Q: The target is a DUF6873 domain-containing protein from an Omnitrophica bacterium.

Target sequence: MENNIENIRARHMRVNQGYVKCSIIPVDDRRIITSDKGIKTAWEKAGGIALFVRPGNIKLPGYKTGFIGGTAGVTDKQVLFAGNLRMHPDAKAIRNFIKKSGKGIVELYNGPLYDVGTILLSKA

Starting binder: QRRVKVVNPEPVVEVEDIEEDDDVDISPLVDENGEEDVTVLKIEEAQIYAGQSKKGKFFIVLKFKKNIRITILFKSKLVQEEFLKELAQ

A: Every structure and binding outcome here is a computational prediction, not a measurement.

Q: Do the binder replacements p.Asp37Glu, p.Glu82Arg and p.Glu86Leu damage the interface?

A: No, predicted binding holds, and the starting binder remains the working design. Glu37 loses aspartate's salt bridge to target Lys99. On the helix, Arg82 still rests against target Pro61, while Leu86 gives up the salt bridge to target Lys59 but keeps touching target Tyr109 and Tyr114. Neither bridge seems essential.

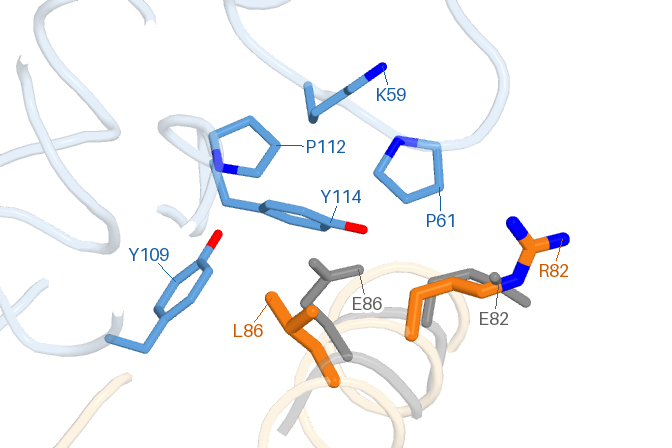
Binder replacements p.Glu86Leu and p.Glu82Arg near target Lys59, Pro61, Tyr109 and Tyr114, with old side chains gray, new ones orange and target residues blue. These views use one predicted model apiece and draw its polar contacts as dashes; only those that persist from model to model count as bonds in the text.

Q: Would p.Ile26Asp with p.Leu41Arg and p.Phe83Leu be a stronger or weaker candidate?

A: Much weaker, the prediction suggests. Binder Ile26 and Leu41 both lie against target Val106, and their charged successors leave it. Leu83 keeps only target Tyr109 from phenylalanine's wider contact. Charge probably suits this nonpolar surface poorly.

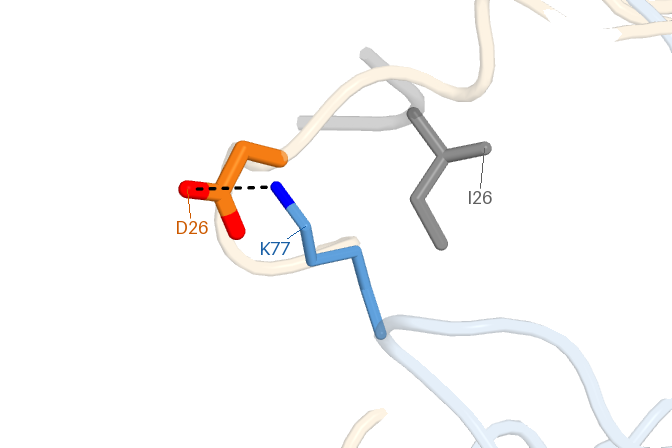
Binder p.Ile26Asp beside target Lys77, with the old binder overlaid on the new pose.

Q: Which way does binding move with p.Ile26Leu and p.Glu35Asp?

A: Upward in the prediction, so this mutant becomes the working design. Loop residue Leu26 keeps isoleucine's contacts with target Gln78 and Val106, reaches target Leu80 and Leu121, and adds a backbone hydrogen bond to that glutamine. Binder position 35 makes no lasting contact either way. Leucine's branch, farther from the backbone, may fit better, though the replacements are not tested separately.

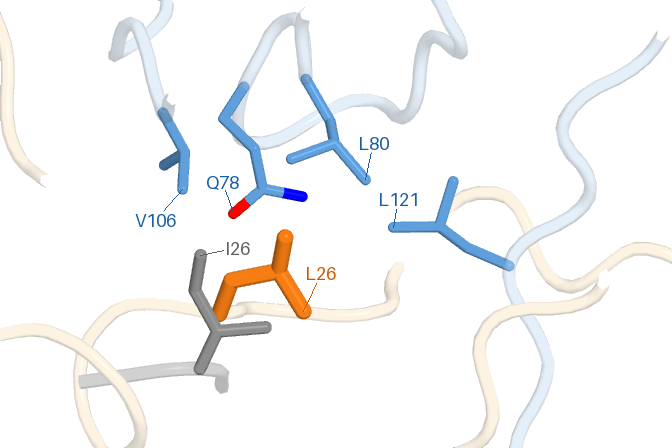
Binder p.Ile26Leu among target Gln78, Leu80, Val106 and Leu121.

Q: Consider p.Val24Ile with p.Ile43Leu. Do they raise, lower or preserve binding?

A: They preserve predicted binding and are not kept. Loop residue Ile24 retains valine's packing on target Leu121 and Ser122, and Leu43 trades target Leu108 for Tyr109. Both swaps conserve nonpolar bulk, which may explain the tolerance.

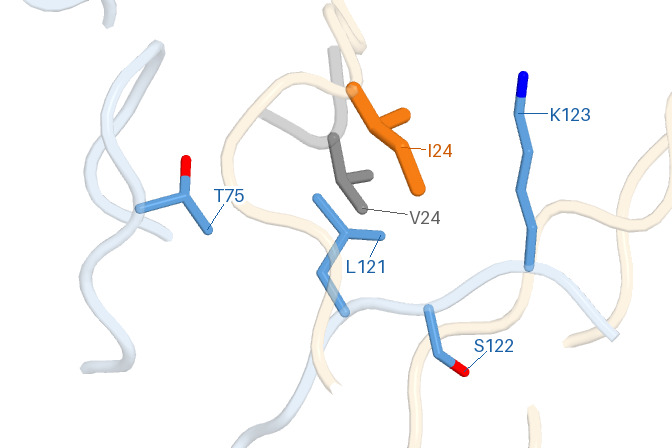
Binder p.Val24Ile near target Thr75, Leu121, Ser122 and Lys123.

Q: Do p.Leu26Gln, p.Leu62Phe and p.Thr71Phe make a better or worse binder?

A: A worse one, as modelled, and the pose shifts. The new strand phenylalanines, Phe62 and Phe71, meet target Leu108 and Ser122 respectively, but polar Gln26 abandons leucine's site for target Lys21. That loss plausibly outweighs the added packing.

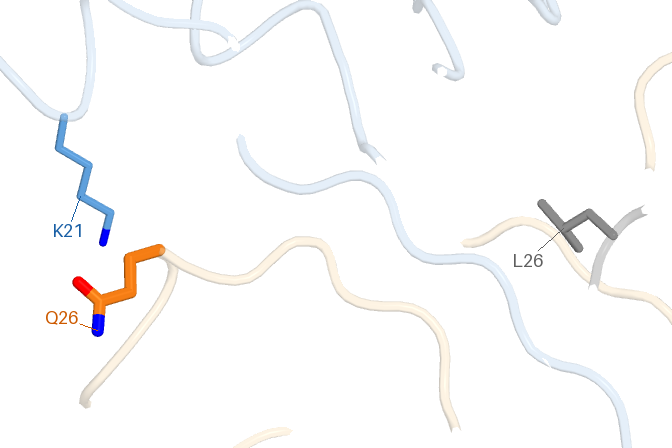
Binder p.Leu26Gln beside target Lys21, with the old binder overlaid on the new pose.

Q: Is the interface harmed by p.Val24Thr, p.Asp37Glu and p.Thr39Ile?

A: Yes, binding is predicted to suffer. Thr24 still touches target Leu121 but loses target Ser122, and Glu37 again misses target Lys99. Ile39 loses threonine's backbone pairing with target Ile105 and Glu107. Since Glu37 is tolerated in the first mutant, the other replacements are likelier causes.

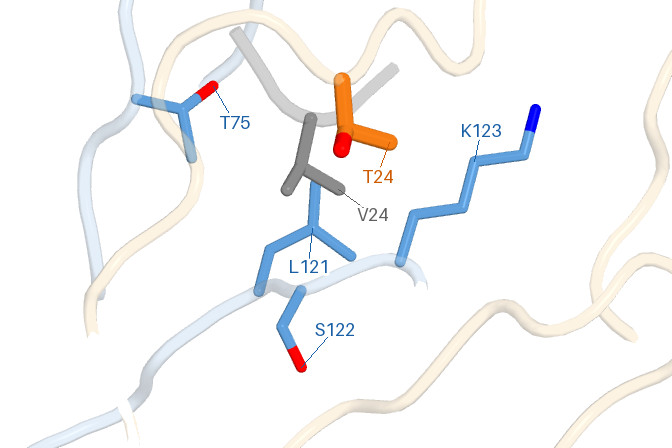
Binder p.Val24Thr near target Thr75, Leu121, Ser122 and Lys123.

Q: Is p.Ser27Arg with p.Phe74Ile a stronger or weaker candidate?

A: Weaker, by prediction. Loop residue Arg27 loses serine's faint contact with target Gln78. Strand residue Ile74 only grazes target Val116, perhaps because it lacks the reach of the phenylalanine that packs there.

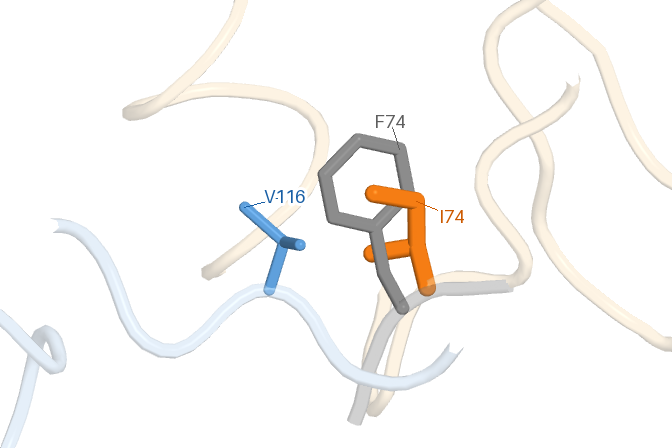
Binder p.Phe74Ile beside target Val116.

Q: In which direction do p.Asp37Thr, p.Leu41Pro and p.Phe74Leu take binding?

A: Sharply downward in the model, with a shifted pose. Thr37 loses the bridge to target Lys99, while Leu74 still reaches target Val116. Pro41 loses leucine's packing on target Leu80, Val106 and Leu108, and its backbone bond to target Glu107. Proline has no amide hydrogen to donate and fits strands badly, making it the main suspect.

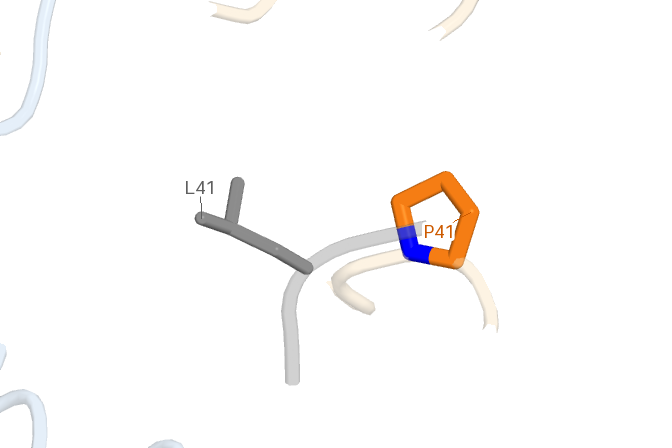
Binder p.Leu41Pro, with the old binder overlaid on the new pose.

Q: Do p.Asp21Lys, p.Phe83Trp and p.Leu87Phe raise, lower or preserve binding?

A: They lower predicted binding. Lys21 keeps the loop's backbone bond to target Leu121. On the helix, Phe87 adds contact with target Tyr114, and Trp83 hydrogen-bonds to target Tyr109 but loses target Leu108 and Val116. The larger rings may fit less snugly.

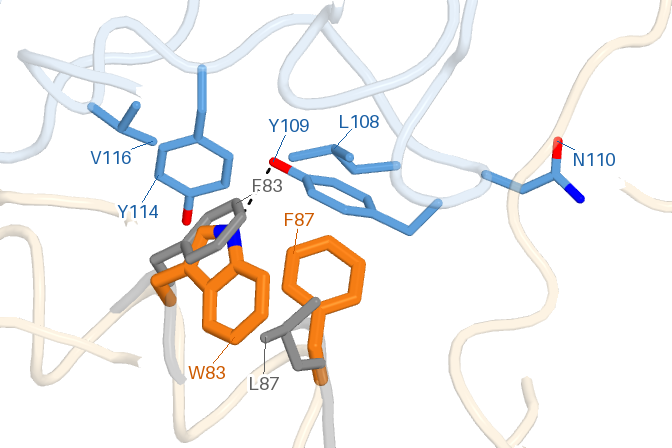
Binder p.Phe83Trp and p.Leu87Phe near target Leu108, Tyr109, Tyr114 and Val116.

Q: Is the binder better or worse with p.Asp21Glu, p.Leu26Met and p.Thr39Asp?

A: Worse, in a prediction that also moves the pose. Glu21 and Met26 lose their loop's hold around target Leu121, and Asp39 exchanges strand pairing for a hydrogen bond to target Gln78. Methionine is nonpolar, so branching may also matter at binder position 26, though the blame cannot be separated.

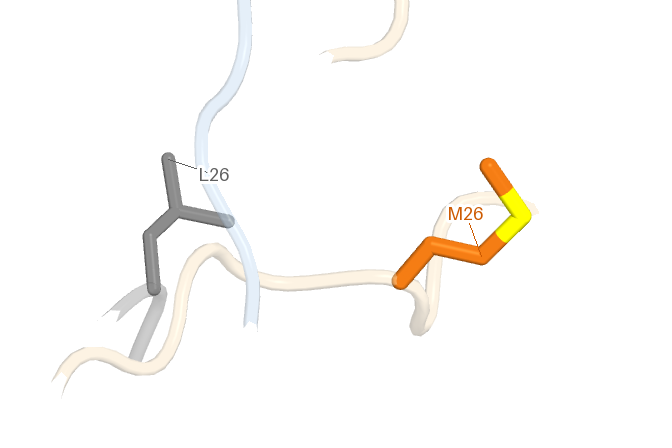
Binder p.Leu26Met, with the old binder overlaid on the new pose.

Q: Do p.Leu26Asn, p.Leu73Thr and p.Lys75Tyr damage the interface?

A: Yes, predicted binding suffers badly and the pose shifts. Thr73 keeps its backbone bond to target Thr118. Tyr75 turns the salt bridge with target Asp115 into a hydrogen bond and reaches target Leu60. Asn26 loses all steady contact, again suggesting that polar side chains cannot anchor this loop.

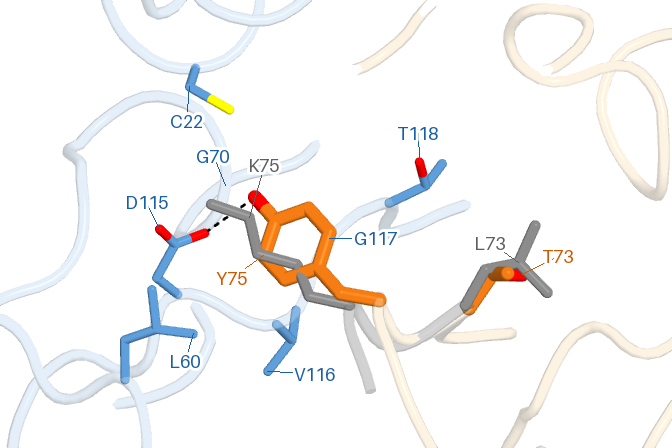
Binder p.Lys75Tyr and p.Leu73Thr near target Leu60, Asp115, Val116 and Thr118.

Q: Would p.Asn67Tyr with p.Leu78Ala be stronger or weaker?

A: Weaker, the model suggests. Tyr67 keeps the strand's backbone bond to target Ala124 but loses asparagine's packing there. Helix residue Ala78 is probably too short to cover target Pro61 as leucine does.

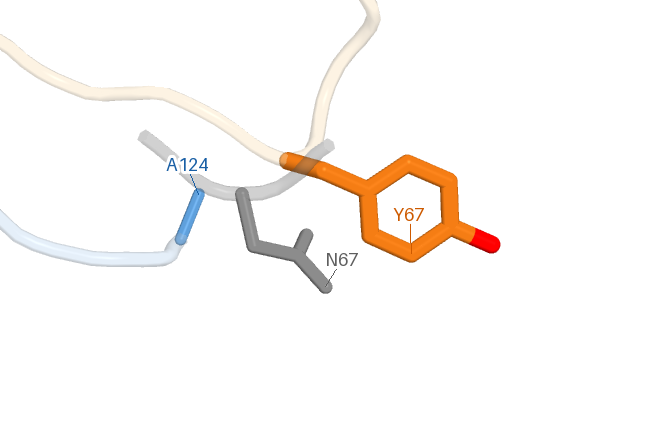
Binder p.Asn67Tyr beside target Ala124.

Q: Which way does binding go with p.Val24Ser and p.Val79Ile?

A: Far downward, as predicted. Helix residue Ile79 keeps target Pro61 and adds target Leu60. Ser24, however, loses valine's packing on target Leu121 and its backbone bonds to target Thr75 and Gln78, and nearby loop contacts disappear too. Small, polar serine probably cannot hold the loop down.

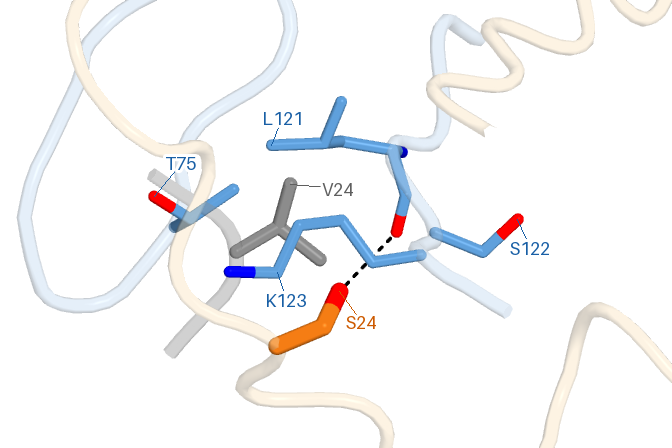
Binder p.Val24Ser near target Thr75, Leu121, Ser122 and Lys123.

Q: Consider p.Asp21Glu, p.Leu26Ile and p.Arg69Tyr. Is binding raised, lowered or preserved?

A: Lowered, in the prediction. Glu21 and Tyr69 keep their backbone bonds to target Leu121 and Ser122, respectively. Ile26 retains target Val106 and Leu121 but loses target Gln78 and Leu80, which fits a preference for leucine without proving it.

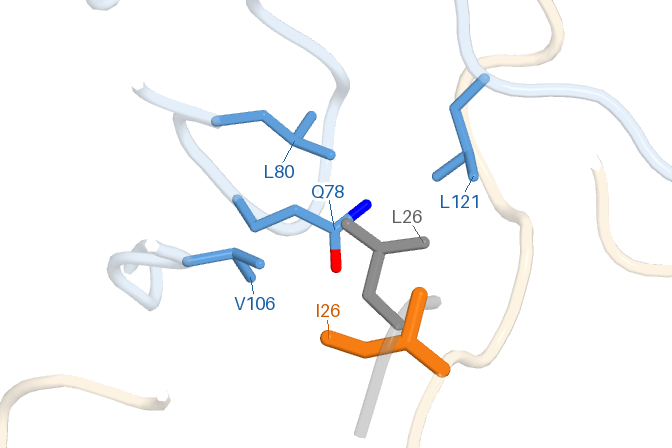
Binder p.Leu26Ile among target Gln78, Leu80, Val106 and Leu121.

Q: Do p.Glu19Pro and p.Leu41Tyr yield a better or worse binder?

A: A far worse one by prediction, in a shifted pose. Loop residue Pro19 gains contact with target Leu120. Tyr41 touches target Val106 and Leu121 but loses target Leu80 and Leu108 and the backbone bond to target Glu107. Its ring may be too bulky for leucine's place.

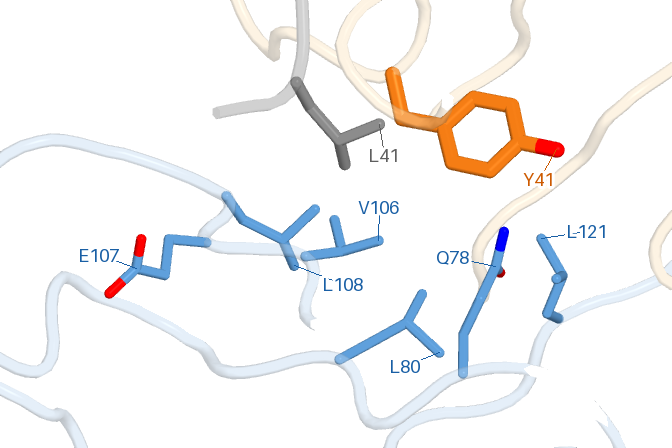
Binder p.Leu41Tyr among target Leu80, Val106, Glu107, Leu108 and Leu121.

Q: Do p.Asp23Asn, p.Lys66Gly and p.Arg69Tyr harm the interface?

A: No, predicted binding benefits, and this becomes the working design. Asn23 and Gly66 only brush the target, like their predecessors, and Tyr69 keeps arginine's backbone bond to target Ser122. Elsewhere, binder Ile18 meets target Leu120 and binder Asn33 hydrogen-bonds to target Glu107. Removing a negative charge near target Asp76 might help, but the contacts give no clear explanation.

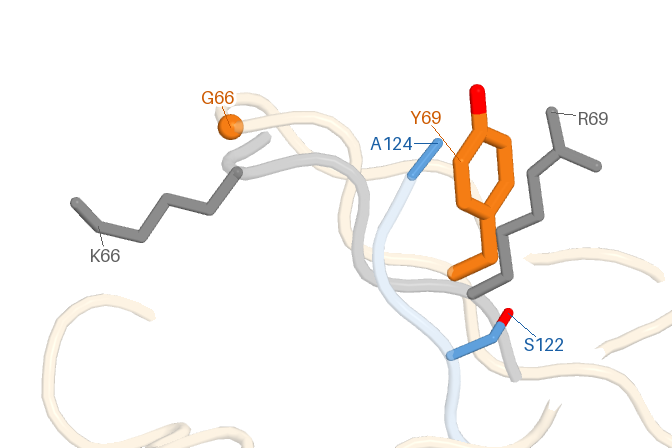
Binder p.Arg69Tyr and p.Lys66Gly near target Ser122 and Ala124.

Q: Is a mutant with p.Lys57Arg, p.Lys63Ala and p.Asn67Gly stronger or weaker?

A: Neither; it is predicted to be equivalent and is not kept. Binder strand positions 57 and 63 have no lasting target contact before or after. Gly67 loses packing on target Ala124 but keeps the backbone bond, which needs no side chain.

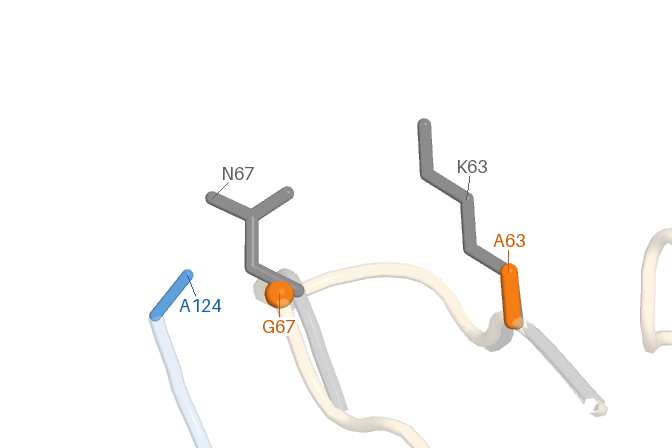
Binder p.Asn67Gly and p.Lys63Ala, with target Ala124.

Q: In which direction does binding change with p.Val24Ser and p.Glu86Leu?

A: Steeply downward in the model, and the pose shifts. Leu86 still touches target Tyr109 and Tyr114 but loses target Pro112 and the hydrogen bond to the latter tyrosine. Ser24 again lets go of target Gln78 and Leu121. Leu86 is tolerated in the first mutant, so serine is the likelier cause.

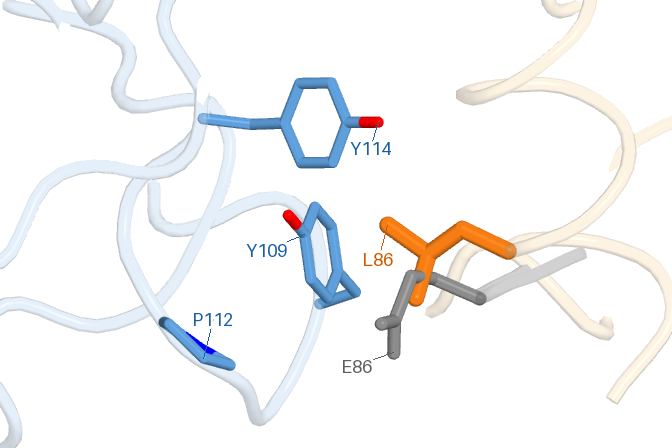
Binder p.Glu86Leu near target Tyr109, Pro112 and Tyr114.

Q: Which design is best overall?

A: The one carrying p.Asp23Asn, p.Ile26Leu, p.Glu35Asp, p.Lys66Gly and p.Arg69Tyr. It is predicted to bind far better than the starting binder, with a confidently modelled interface in which binder Asp35 now forms a salt bridge with target Arg86.

Final binder: QRRVKVVNPEPVVEVEDIEEDDNVDLSPLVDENGDEDVTVLKIEEAQIYAGQSKKGKFFIVLKFKGNIYITILFKSKLVQEEFLKELAQ

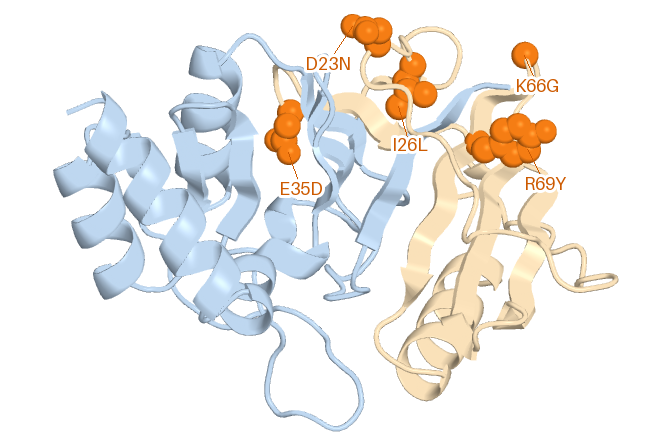
The final complex, with the target pale blue, the binder pale orange and side chains that differ from the start as orange spheres.

Q: What does this target want from a binder?

A: The predictions favor backbone pairing along two target stretches: binder Thr39 and Leu41 with target Ile105 to Glu107, and binder residues 67 to 75 with target Val116 to Ala124.

They also favor branched, nonpolar anchors on the surface formed by target Leu80, Val106, Leu108 and Leu121: valine or isoleucine at binder position 24, and leucine at 26 and 41. Binder Phe74 and Phe83 suit target Val116, with Phe83 also meeting target Tyr109 and Tyr114, while binder Leu78 covers target Pro61. The salt bridges to target Lys59 and Lys99 look less important.

The things to avoid, by these predictions, are serine at binder position 24, polar or charged residues at 26, and arginine, proline or tyrosine at 41. Every mutant combines replacements, so these preferences remain inferences, firmest where a pattern recurs.